The target is a DUF3828 domain-containing protein from Enterobacteriaceae.

Target sequence: MKTLPLIVLILLICGCTPSHRDSTQDVKQFYLSWMKNYTQDPDAPDETSALLQRYVAKEVIGRLALIDTLYEQEIVQADYFMYVQDYAPAWIPLLRVGQAQPFLGGEKLNLQLGTESAPIQLEVYTRWEEGRWKIYRVRDAGRHYEQPIYNAGEITRARAWSAEIAPEYEKMPK

Starting minibinder sequence: MFRRLIRLLVPDDIDVDDIIEIVARNYLGDDSDLDEIRRLLSGVGNRYYFAYRGHEVYLVRDPRRGLFRVTIIRLR

A model of the two together, with the target as the first chain:
Amino acid sequence: MKTLPLIVLILLICGCTPSHRDSTQDVKQFYLSWMKNYTQDPDAPDETSALLQRYVAKEVIGRLALIDTLYEQEIVQADYFMYVQDYAPAWIPLLRVGQAQPFLGGEKLNLQLGTESAPIQLEVYTRWEEGRWKIYRVRDAGRHYEQPIYNAGEITRARAWSAEIAPEYEKMPK
Amino acid sequence: MFRRLIRLLVPDDIDVDDIIEIVARNYLGDDSDLDEIRRLLSGVGNRYYFAYRGHEVYLVRDPRRGLFRVTIIRLR
């Protein structure tokens, strides 16, 4: 009548295994899927929303959505996750995702995109959110540059400019 | 929501119609109907806009720099 301890031990082992997994594989899957979604046939289903909900922090989704409403904004000037404006299917097999390392209660990963002759070096930052590893920050390490989606001053200036020029767009025939 | 974003800088001495043709052929499909795009084009001052094949295209002339800033956004 002492079989319960063995079952409990098995469940505890299973529970601990998922909590030791880092975000390396989650980030790799996001970037593979993201690039495939970009390069796919226009008639294929758009996976953008599903990929964002699964792999990206809610705060980033909300900030990108706000910035996307602003006329002539210069905060996000390329794909936020890729730091490029265009990419080809040939980049997909060249993706390299470094091992996740602890960083400020979450993780940091180095990524390489592009080609060997024109590599793009990114830093990707992840945190645990809603039972998953989520991307909350991406930086272009090669250019020492970060699109300032968290900068309140840049957002305030972009909102003010958008409001100033909005009447020009409202004059346009639809 | 994330949208695909392409930005180009084009000398502002290039005719808007030529910029539209470049954009259409390179980003909207090489079979794009340029006459339809020109009919959809709106412009006020230094700003032009059209939507075509699930894309929004903004052309903003910056006379100080002698450039058009072209922004292409895929809507889905």

All structures and outcomes here are computational predictions, not measurements.

R47K appears, in the prediction, to impair binding severely. In the starting design, which is the first template, binder R47 on strand 3 forms a salt bridge with target E72 and lies against the target's helical residues I165, E168 and Y169. The mutant cannot be placed reliably on the target. Lysine keeps the charge, so the site may also need arginine's reach and flat guanidinium group.

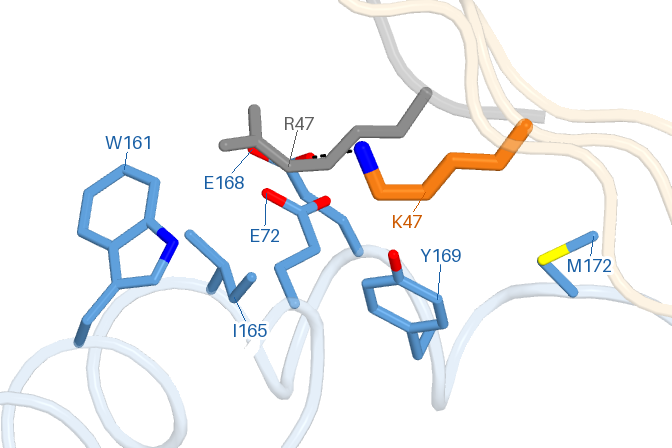
R47K is shown near target E72, I165, E168 and Y169, with the old side chain gray, the new one orange and target residues blue. Only one of the repeated predictions is pictured each time, with dashes for its possible hydrogen bonds; the discussion ignores those that don't recur across predictions.

Binding is modelled for M1L, R4F and R47F together, which hurt it greatly. In the template, loop residue M1 grazes target D68, while R4 on strand 1 hydrogen-bonds to the backbone of target N37 and Y38. No dependable pose emerges for the mutant. Phenylalanine can supply neither those bonds nor the salt bridge of R47, although the share of each substitution is unresolved.

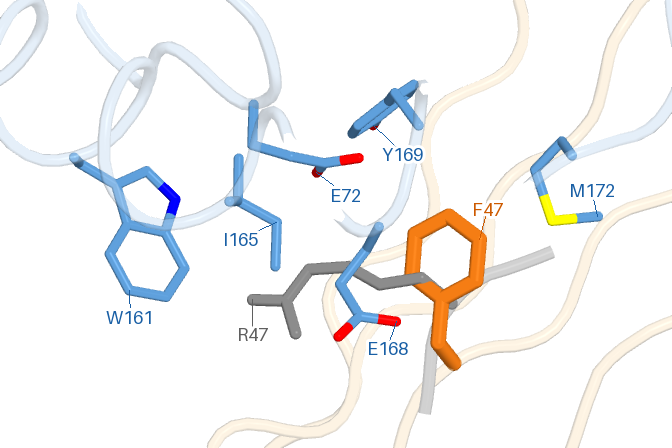
R47F is shown with target E72, I165, E168 and Y169.

With R69K, the predicted association with the target improves. Lysine at this strand 5 position keeps arginine's salt bridge to target E74, suggesting that a positive charge suffices here. Binder R47 also gains a salt bridge to target E168, so the benefit may be indirect. This mutant becomes the template.

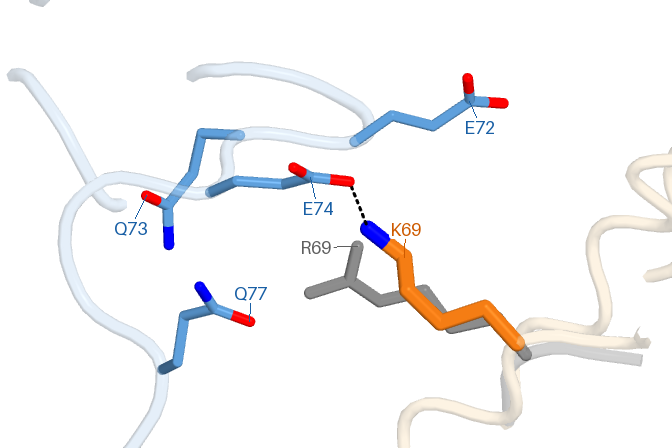
R69K is shown with target E72, Q73, E74 and Q77.

The combination of F2E, E56L and Y58E is a large loss for computed binding. Binder F2, in the N-terminal loop, rests against target W34, L64 and D79. On strand 4, Y58 meets target Y169, whereas E56 has no persistent partner. The mutant has no trustworthy pose. Replacing aromatic rings with carboxylates beside nonpolar target groups is a plausible cause, but no single substitution can be blamed.

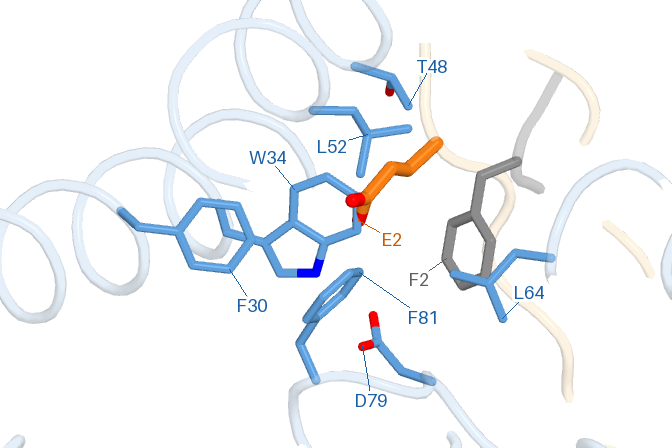
F2E is shown near target W34, L64 and D79, with the mutant laid onto the template's pose.

The R3Y mutant is expected to bind about as well as the template. Binder R3 on strand 1 makes a salt bridge and a backbone hydrogen bond with target D68. Tyrosine lies against target D46 instead, and binder F2 picks up contact with D68. The new packing may offset the lost polar bonds, and the substitution is not kept.

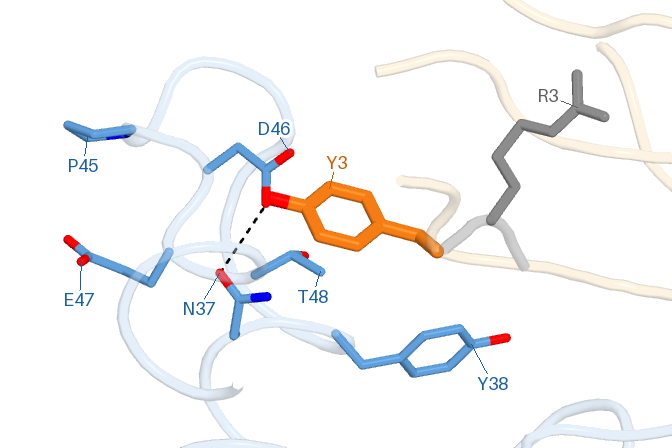
R3Y is shown near target N37, P45 and D46, with the old binder laid onto the new pose.

F2Y appears to have essentially no effect on predicted binding. The ring still touches target W34 and L64, and it trades contact with target D79 for a hydrogen bond to the backbone of target Y80. That bond may only repay the cost of removing water from the added hydroxyl. The template is unchanged.

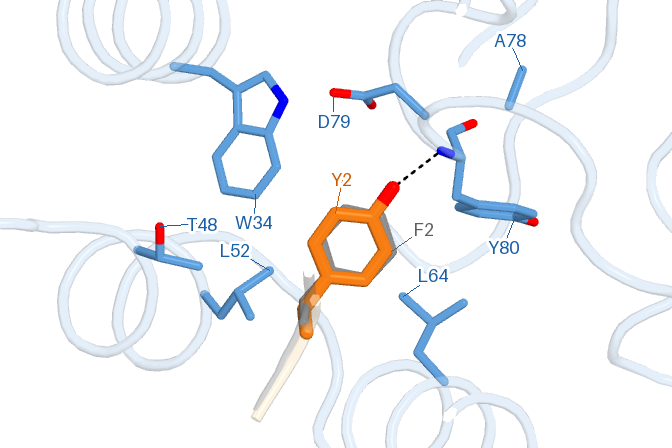
F2Y is shown with target W34, L64, D79 and Y80.

Binding is computed for F2Y, G43Q and I73K together, which help it. On strand 5, I73 has no lasting target contact, whereas K73 forms a salt bridge with target D68 and hydrogen-bonds to its backbone. Residue 2 leaves target W34, L64 and D79 for D68, and residue 43 on strand 2 only brushes target M172 before and after.

The binder also shifts: M1 gains contact with target L64, and R3 bonds to the backbone of target N37 and P45. The salt bridges from R3 to target D68 and from R47 to target E168 are lost, as is the contact of L5 with target Q77. The new charge pair is a plausible contributor, but I73K is not tested alone. All three substitutions join R69K in the template.

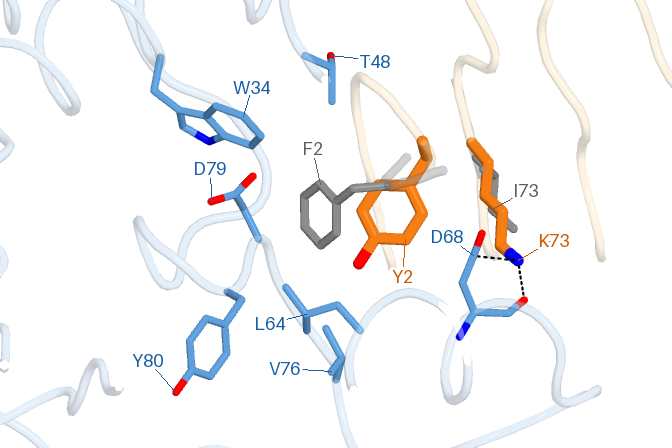
F2Y and I73K are shown with target W34, L64, D68 and D79.

With R3E, the modelled association deteriorates sharply. In this template, R3 forms a salt bridge with target D46 and hydrogen-bonds to target N37 and the backbone of N37, A44 and P45. Glutamate holds no stable contact, probably because it cannot donate these bonds and repels the aspartate. Binder M1 also leaves target L52, and binder R74 loses its bonds to the backbone of target T39 and D41.

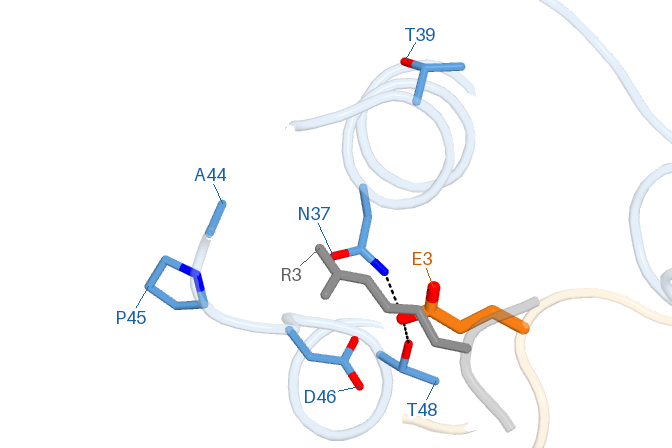
R3E is shown with target N37, A44, P45 and D46.

R47W amounts to a major loss for predicted binding. Arginine pairs with target E72 while lying along target I165, E168 and Y169, and the mutant finds no convincing placement. Tryptophan offers a flat surface but is bulky and uncharged, which suggests that packing surface alone cannot replace arginine.

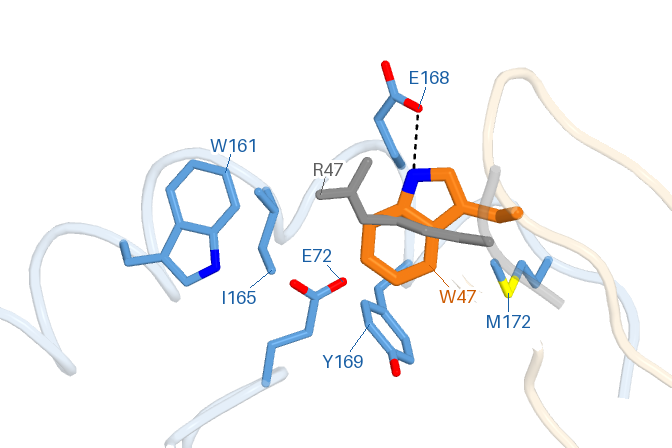
R47W is shown with target E72, W161, I165 and Y169.

The Y58R mutant is predicted to bind far less tightly than the template. Arginine touches target Y71 and Y169 just as tyrosine does, so the local contacts do not explain the result. A ring may simply suit these aromatic neighbors better than a flexible, charged chain. Elsewhere, binder R3 and R74 lose hydrogen bonds to the backbone of target P45 and D41, respectively.

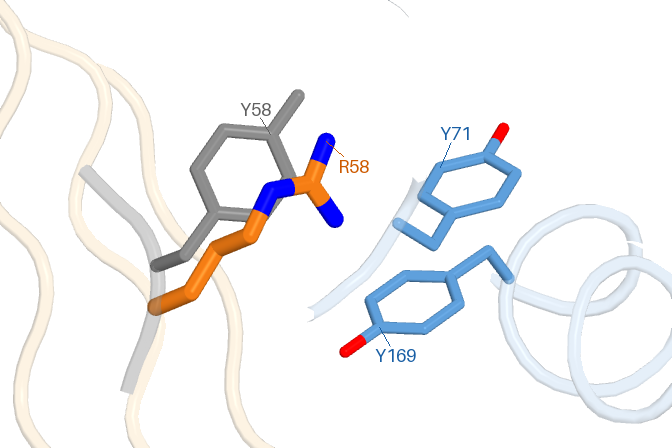
Y58R is shown with target Y71 and Y169.

R47V appears to weaken modelled binding greatly. Valine touches target E168, Y169 and M172 but loses I165 and the salt bridge to E72. The binder moves and forms new bonds, including one from its R64 to target E164, while M1, Y2 and R3 lose contacts with target L52, D68 and N37, respectively. Alongside the other replacements, this suggests that position 47 needs both the charge and the shape of arginine.

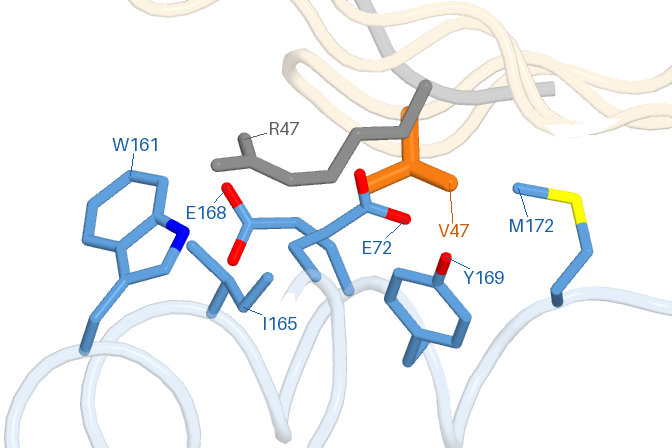
R47V is shown with target E72, E168, Y169 and M172.

Binding is modelled for L5Y, which hurts it. Binder L5 on strand 1 sits against target A78, and its backbone hydrogen-bonds to target Y38. Tyrosine instead bonds to target Q73 and the backbone of V76. Binder Y2 takes over target L52 and L64 from M1, and R3 loses its bond to the backbone of target N37. The larger ring may force a rearrangement that costs more than its new bonds return.

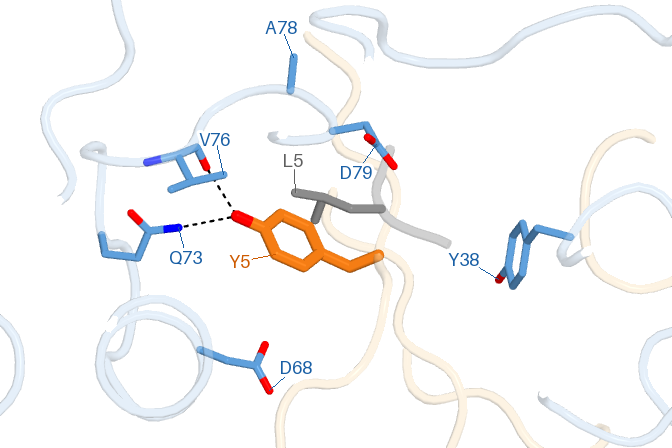
L5Y is shown with target Y38, Q73, V76 and A78.

With V44S, Y48V and Y49R, the computed association deteriorates greatly. V44 on strand 2 nestles against target E168, K171 and M172, contacts that the smaller, polar serine does not maintain. On strand 3, residue 48 stays marginal to the interface, while residue 49 exchanges a hydrogen bond with target K174 for bonds to target Y71 and the backbone of Y169. The binder repositions, and M1 and Y2 lose packing. Reduced nonpolar contact may contribute, but the substitutions cannot be separated.

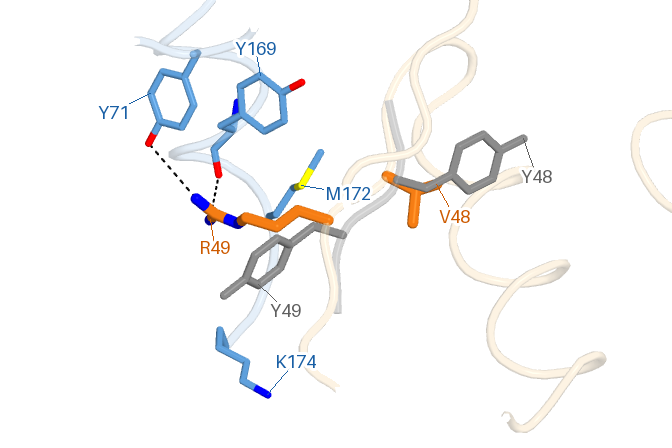
Y49R and Y48V are shown with target Y71, Y169, M172 and K174.

R3Y, made on the current template, is a loss for predicted binding. Tyrosine leans on target Y38, giving up arginine's salt bridge to target D46 and its bonds to N37, A44 and P45. Binder R4 also loses a salt bridge to target D86. The same substitution is neutral on the earlier template, which suggests that R3 matters more in the shifted pose.

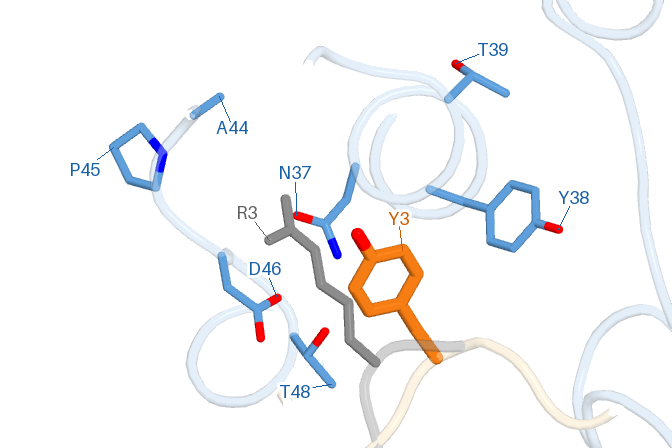
R3Y is shown with target N37, Y38, P45 and D46.

The R76H mutant is expected to bind less tightly than the template. Both side chains at the binder's C-terminus only skim target D46, so direct contacts do not account for the decline. Binder R3, however, loses its salt bridge to D46 and its bond to the backbone of target P45, pointing to a possible indirect effect.

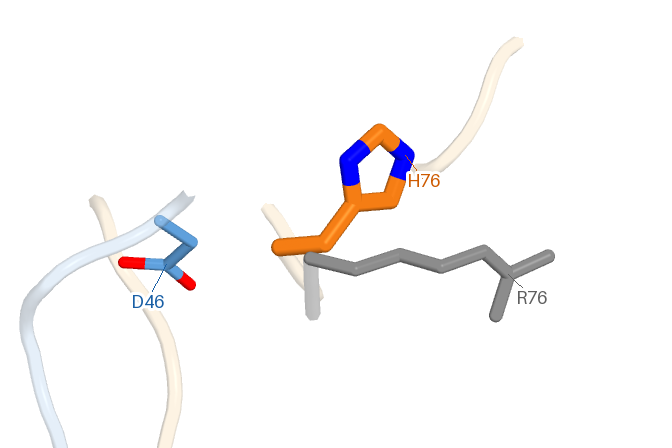
R76H is shown with target D46.

The best design carries F2Y, G43Q, R69K and I73K. It is predicted to bind far better than the starting design, and its interface is modelled with confidence.

Final sequence: MYRRLIRLLVPDDIDVDDIIEIVARNYLGDDSDLDEIRRLLSQVGNRYYFAYRGHEVYLVRDPRRGLFKVTIKRLR

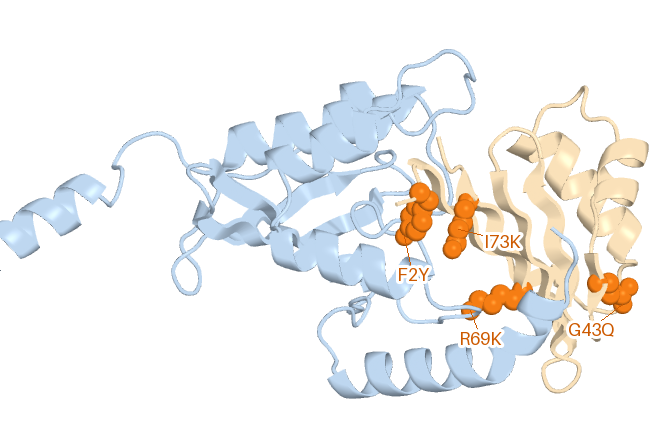
The whole final complex is shown with the target pale blue, the binder pale orange and the side chains that differ from the start as orange spheres.

The predictions favor a binder that meets this target's acidic residues with positive side chains. Position 47 needs arginine against target E72 and the helix bearing I165, E168 and Y169. In the final pose, position 3 also favors arginine, which reaches target D46 and the nearby backbone. Lysine is preferred to arginine at position 69, opposite target E74, and lysine at 73 pairs with target D68 as part of a favorable combination.

Packing complements these charges, with tyrosine favored at position 58 against target Y71 and Y169, and leucine at 5 against target A78. Position 2 accepts phenylalanine or tyrosine, while support for binder R4, V44 and Y49 comes only from their contacts and from combined substitutions. The predictions disfavor replacing R47, even with lysine, as well as glutamate at 3, a bulky ring at 5, a charged residue at 58 and histidine at 76.